A methionine, oily and flexible, sits among many charged side chains on our target, a YkgJ family cysteine cluster protein from Myxococcia.

The target's sequence: MSVPWFADGLRFACTRCGNCCRGAGSVRVSDAEIVRLSRRLALDDLEFRAMYTRRLRGGDVSLRETREKACVFYDPAVGCRVHSDRPLQCRSWPFWSAVVHSPERWAEEAQNCPGMNRGPRRDAGHIARTAERDGTSMGRTAQGSLRRR

The starting design, a 67-residue minibinder with three helices: QRRWSPSFQRLARLAEELARARSRAERRRILREVAETDYDFEPESPEEAEAAYELFREVRRAVRRRR

Predicted starting complex, target first:
Amino acid sequence: MSVPWFADGLRFACTRCGNCCRGAGSVRVSDAEIVRLSRRLALDDLEFRAMYTRRLRGGDVSLRETREKACVFYDPAVGCRVHSDRPLQCRSWPFWSAVVHSPERWAEEAQNCPGMNRGPRRDAGHIARTAERDGTSMGRTAQGSLRRR
Amino acid sequence: QRRWSPSFQRLARLAEELARARSRAERRRILREVAETDYDFEPESPEEAEAAYELFREVRRAVRRRR
């Protein structure tokens, strides 16, 4: 295995700025995460799905967005209303495989996330493990392909 | 002056039915139909997209009401 460019680790501390809750893109949720969020909100599965989810092309399920294009659980006054139970995609930010792919991609995202390059350092092993299961794909490999024989 | 799409019209009717449902079984049948209809729904205009936000607010309101 080659040494990753983040071998010395990367710093991150969420400032709850809300940028990742706003903007283009979808917050993917697994069935298990739907159960956890439903329990938190005292809803059954069908209620939660009808109230708070939509389906993406390809079959993945996403949280809904507000009229302002923010995640349905984002509140400008407090941030994410379900922060302690947020989906893996949100918990793993900014250590997505696509974001930690290169120092250039990391620097691009840091322009829009004030928590990047601040706070506690996460070691390279933690970053790599997080990027392998970041929640941005429910059935796609991080390498983007199936192996040929 | 685009009319609402068939999927949106079905969702609007389901939201009204949900508000009037009296039993858990009836509510669950309606919610399943909402999810199935919504999975094929793509707004056909900016006006329909705006109306859809209000529609899903009504769905949430109907779920929260005890019946």

Every structure and outcome here comes from computation, with nothing measured at the bench. Each variant is made from the best design so far, called the reference, and its changes carry forward only if it does better.

Problem: Relative to the starting design, would E50I with V63I be expected to raise or lower binding?

Solution: Lower it sharply, most likely. On binder helix 3, E50 forms a salt bridge with target R67, while V63 rests against target E47 and M51, our methionine. Isoleucine removes a charge at one position and adds bulk at the other. The variant cannot be placed reliably on the target, and we cannot tell which change is responsible.

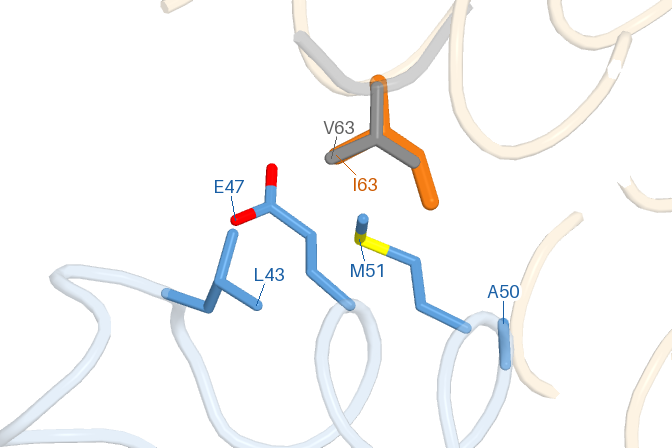
V63I near target L43, E47, A50 and M51, with the old side chain gray, the new one orange and target residues blue. Each close-up shows one of several predicted models, with close polar atoms joined by dashes; the text goes by what most predictions agree on, which may be fewer bonds.

Problem: Which direction does predicted binding move with Y53R and R67Q?

Solution: Downward. Y53, on helix 3, lies against target T66 and R67; arginine keeps only the latter contact, bringing like charges together. The binder's terminal residue 67 has no lasting contact before or after. Repulsion is plausible, but the changes are not tested separately.

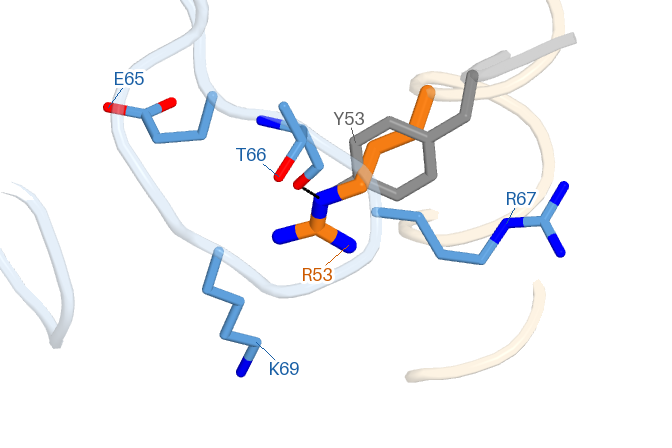
Y53R beside target E65, T66, R67 and K69.

Problem: In modelled binding, is Y39T an improvement or a regression?

Solution: Neither; it performs on par. Tyrosine on helix 2 leans on target R55. Threonine keeps that contact and adds a hydrogen bond, perhaps offsetting the lost ring. Y39 stays.

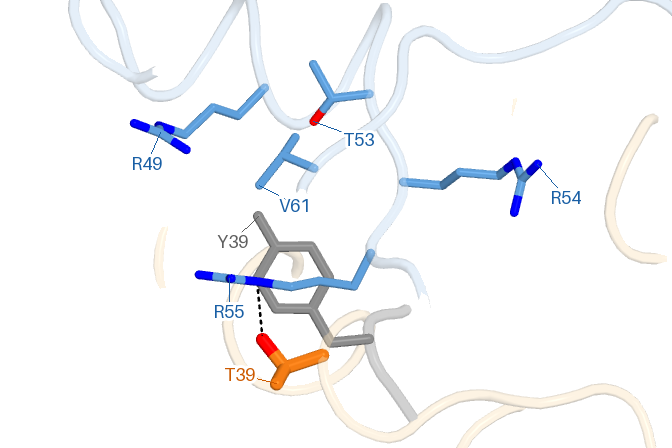
Y39T among target R49, T53, R54, R55 and V61.

Problem: Would R60P strengthen the binder's predicted grip?

Solution: No, it weakens it greatly. R60, on helix 3, hydrogen-bonds to the backbone of target M51 and lies against M51 and Y52. Proline cannot donate that bond and tends to break helices; either could explain why no dependable binding arrangement emerges.

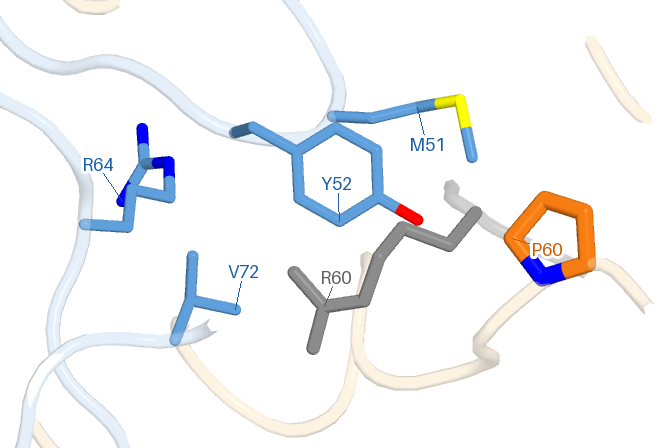
R60P, laid onto the earlier design's pose, near target M51, Y52, R64 and V72.

Problem: Before we order S7N with Y53A, is the pair expected to hurt binding?

Solution: No, it is predicted to help, and this variant becomes the reference. Position 7, on helix 1, makes no regular target contact either way. Alanine at 53 still touches target R67 but lets go of T66. A smaller side chain may let helix 3 settle more comfortably, though neither change can claim the credit alone.

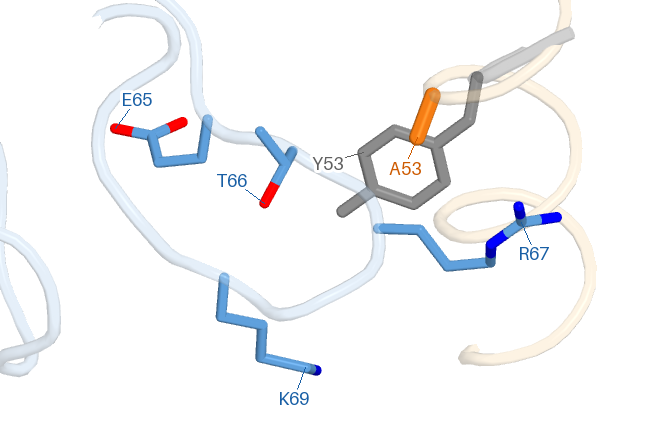
Y53A beside target E65, T66, R67 and K69.

Problem: Against this reference, should we expect R28F to raise or lower binding?

Solution: Lower it, most likely by a lot. R28, on helix 2, forms a salt bridge with target D44 and touches L46. Phenylalanine instead meets target D44 and E47, and an uncharged ring probably makes a poor neighbour for these acids.

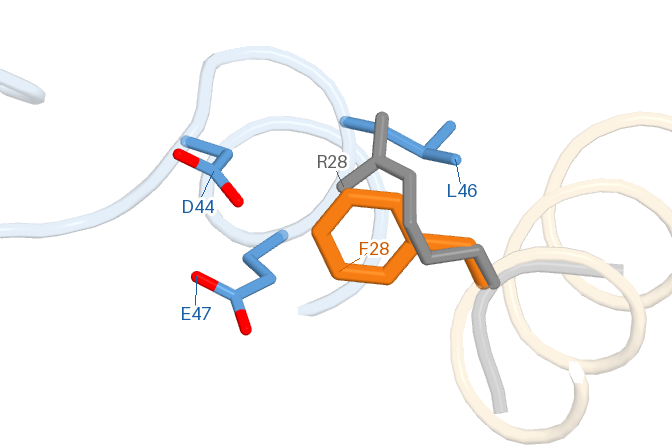
R28F facing target D44, L46 and E47.

Problem: Which way does computed binding move with R67L?

Solution: Downward. In the current reference, the binder's terminal arginine engages the target, hydrogen-bonding to the A42 backbone, touching L43 and pairing with E47. Leucine sustains none of this, presumably because it lacks the reach and polar tip.

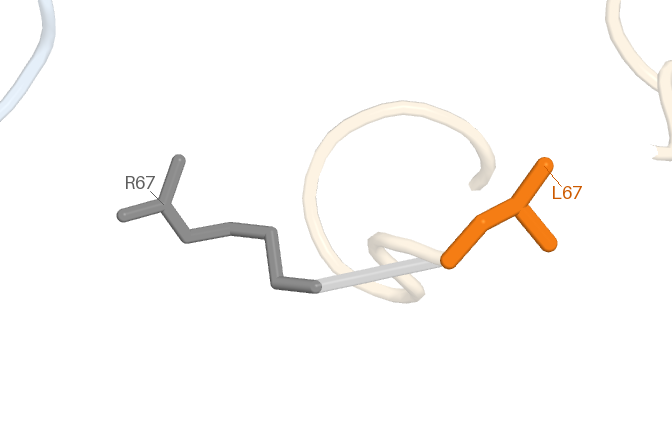
R67L, with the old binder laid onto the new pose and no target residue close enough to draw.

Problem: Is E50F with R60Y a predicted improvement or a regression?

Solution: A regression. F50 loses touch with target R67. Y60 still meets target M51, but without the backbone hydrogen bond or the Y52 contact. The binder shifts, and its R64 loses a hydrogen bond to target Y52. New salt bridges from helix 2 apparently cannot compensate.

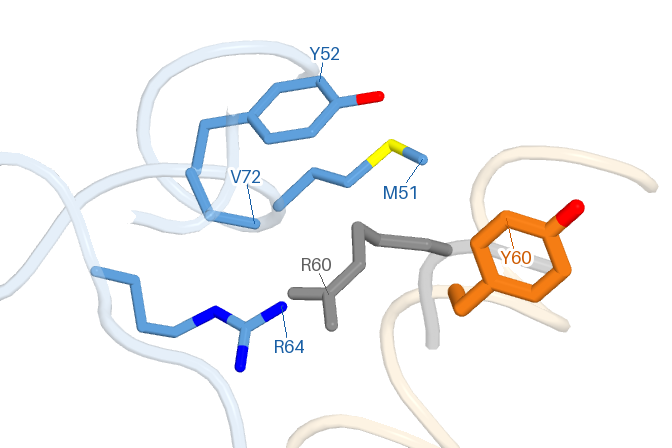
R60Y near target M51, Y52, R64 and V72.

Problem: Would R60F with V63I tighten the modelled grip?

Solution: No, it loosens it. I63 keeps valine's contacts with target E47 and M51, whereas F60 merely rests on M51, and binder R64 again loses its bond to target Y52. The missing hydrogen bonds suggest position 60, without clearing V63I.

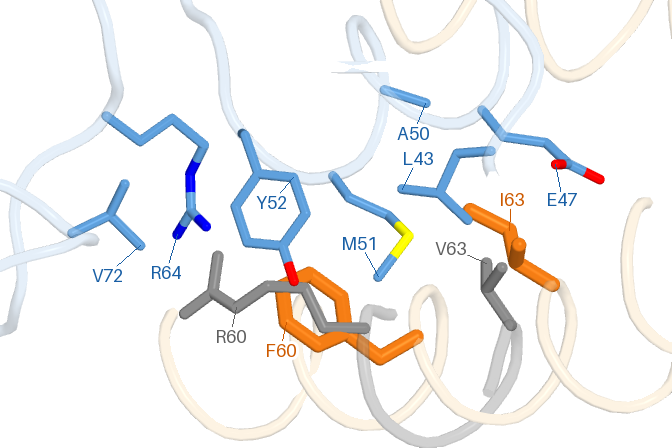
R60F and V63I with target residues including E47, M51 and Y52.

Problem: Before R60V goes on the order sheet, is it predicted to hurt binding?

Solution: Yes, badly. Valine touches target M51 but cannot bond to its backbone. The binder moves, and its E50 and A53 leave target R67. This lone change suggests that greasy contact with the methionine cannot replace arginine's anchoring.

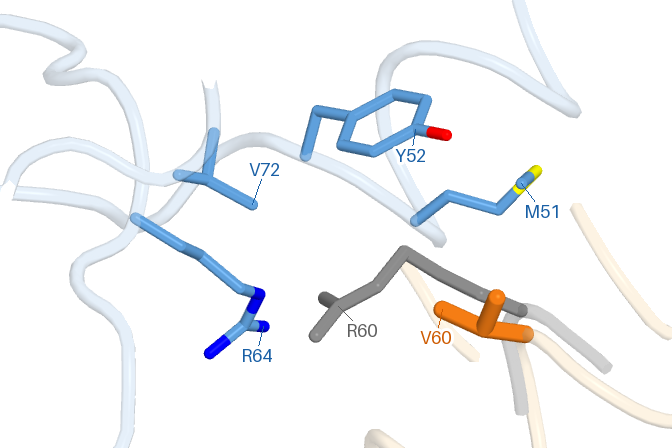
R60V near target M51, Y52, R64 and V72.

Problem: Would A53V with R60S be expected to raise or lower binding?

Solution: Lower it, most likely. V53 touches target R67 just as alanine does. S60 stays against target M51 but loses the backbone bond and the Y52 contact. Serine is polar yet probably too short, although V53 may share the blame.

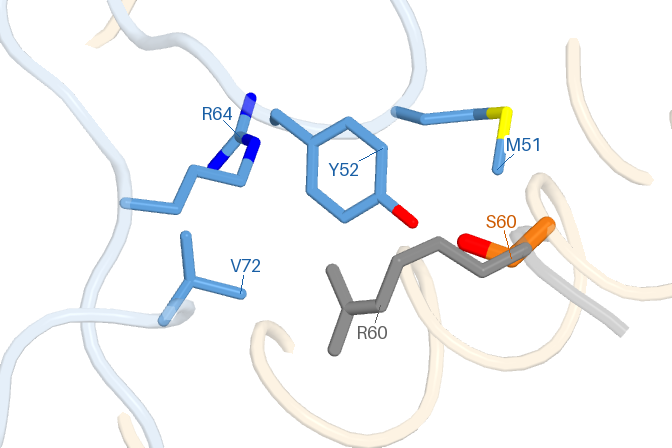
R60S near target M51, Y52, R64 and V72.

Problem: Where does predicted binding go with R60I and R67Y?

Solution: Steeply downward. I60 retains only a contact with target M51, and Y67 gives up target A42, L43 and E47. Both arginines' hydrogen bonds to the target backbone disappear, which seems to outweigh new contacts from binder D38 and Y39.

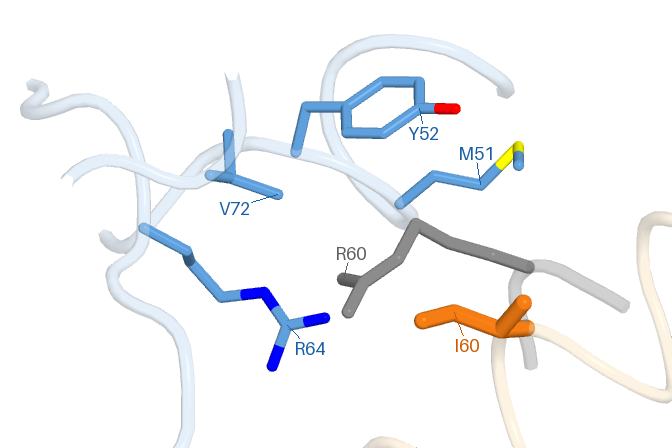
R60I near target M51, Y52, R64 and V72.

Problem: In computed binding, is L31V with R57Q a step forward or back?

Solution: A step back. On helix 2, L31 touches target L46 and A50, while valine meets L46 and E47. On helix 3, glutamine removes a positive charge near target R67. That ought to be harmless, so the shorter, less helix-friendly valine is the likelier culprit, though unproven.

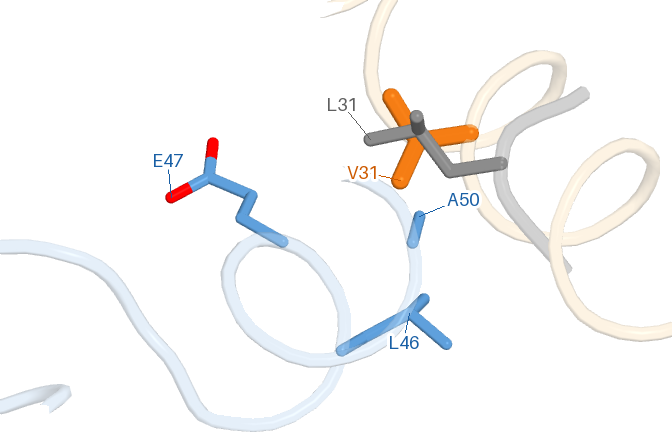
L31V facing target L46, E47 and A50.

Problem: Would A35V strengthen the binder's predicted hold?

Solution: Yes, and it joins the reference. Alanine on helix 2 has no consistent partner, but valine reaches target R49 and A50, plausibly filling a gap. The binder repositions: its Y39 gains hydrogen bonds to target R49 and T53, and its R28 pairs with target D45, while helix 3 gives up some packing.

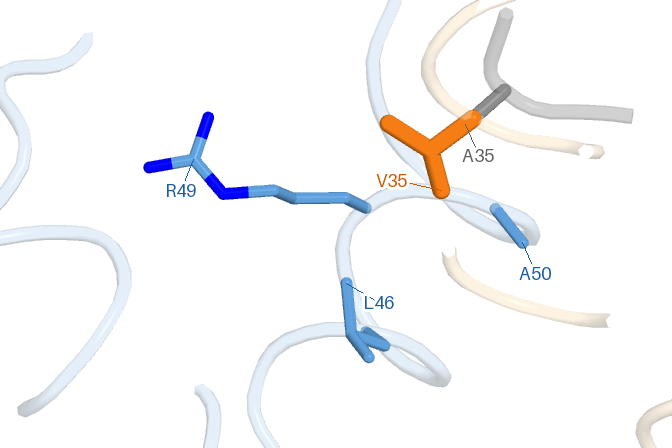
A35V facing target L46, R49 and A50.

Problem: Before ordering R57M, should we expect it to hurt binding?

Solution: No, it is predicted to be essentially neutral. Methionine removes the like charge near target R67 but finds no partner itself. Binder E54 gains a salt bridge to that arginine, apparently too little to matter. The reference stands.

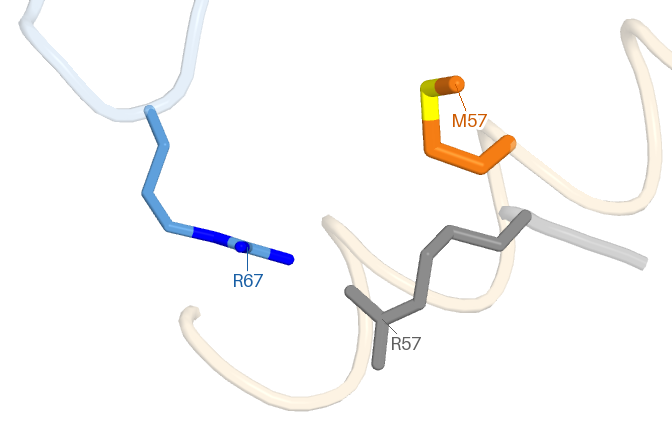
R57M near target R67.

Problem: Would R28K be expected to raise or lower binding?

Solution: Neither; it likely leaves binding unchanged. Lysine keeps the contact with target L46 but drops the salt bridges to D44 and D45. Set beside R28F, this suggests that a flexible, positive side chain matters more than any particular bridge, though new contacts elsewhere may compensate. R28 stays.

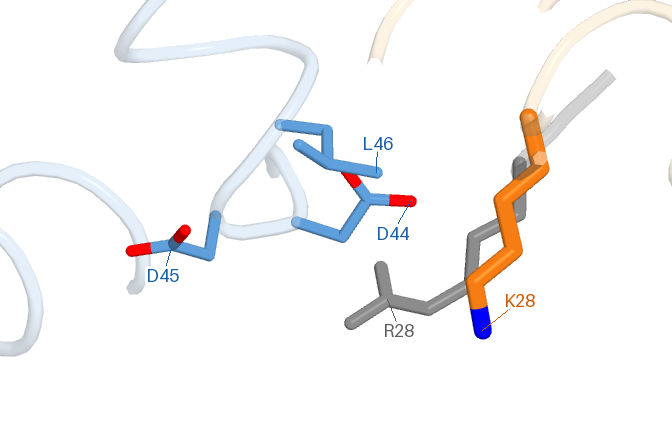
R28K facing target D44, D45 and L46.

Problem: Which direction does modelled binding move with R57E?

Solution: Upward, giving a new reference. Glutamate lies against target R67 and forms a salt bridge, while binder A53 and E54 close in on the same residue. Since methionine makes little difference here, the gain probably comes from creating attraction, beyond simply removing repulsion.

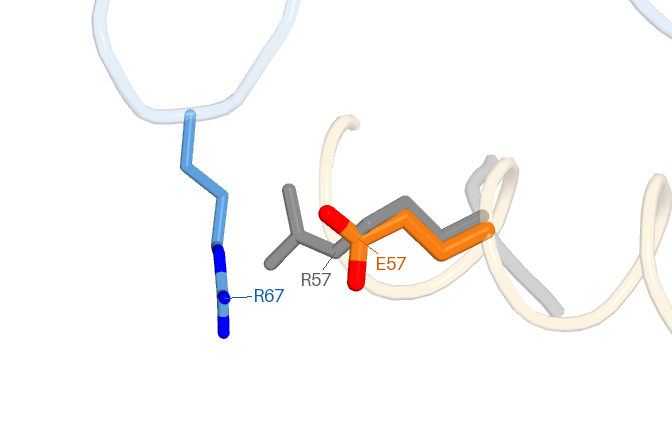
R57E near target R67, with the old binder laid onto the new pose.

Problem: Is E54D a predicted improvement or a regression?

Solution: Neither; it comes out about level. The shorter acid on helix 3 trades packing against target R67 for a salt bridge, while binder E57 loses its own packing there. The effects may cancel, and E54 stays.

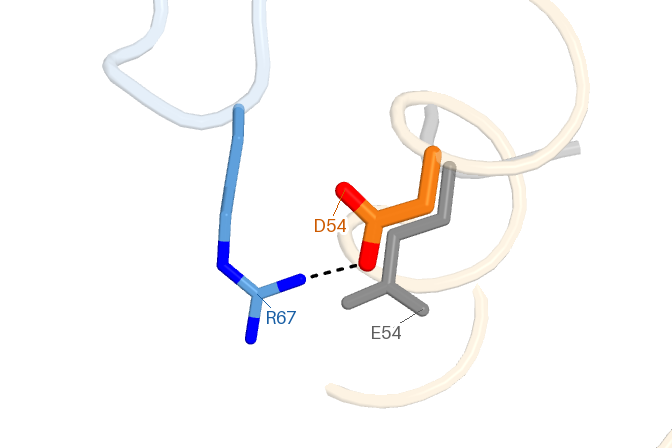
E54D near target R67.

The best design carries S7N, A35V, Y53A and R57E. Its interface is modelled with confidence, and it is predicted to bind far better than the start.

Its sequence: QRRWSPNFQRLARLAEELARARSRAERRRILREVVETDYDFEPESPEEAEAAAELFEEVRRAVRRRR

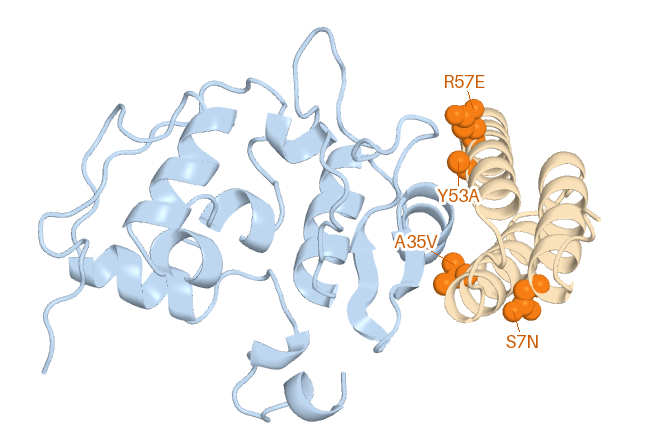
The final complex, with the target pale blue, the binder pale orange and the side chains changed by S7N, A35V, Y53A and R57E as orange spheres.

So what does this target want? The predictions favor arginine at binder position 60, bonded to the target's M51 backbone, and another at 67, reaching target A42 and E47. They favor complementary charges: arginine or lysine at 28 near target D44, and glutamate at 57 opposite target R67. Around the target helix spanning L46 to Y52, they prefer valine at binder position 35 and probably leucine at 31. Alanine seems to suit binder position 53, while 39 accepts tyrosine or threonine and 54 either acid. They argue against phenylalanine at 28, hydrophobic residues at 67, and every replacement tried for R60.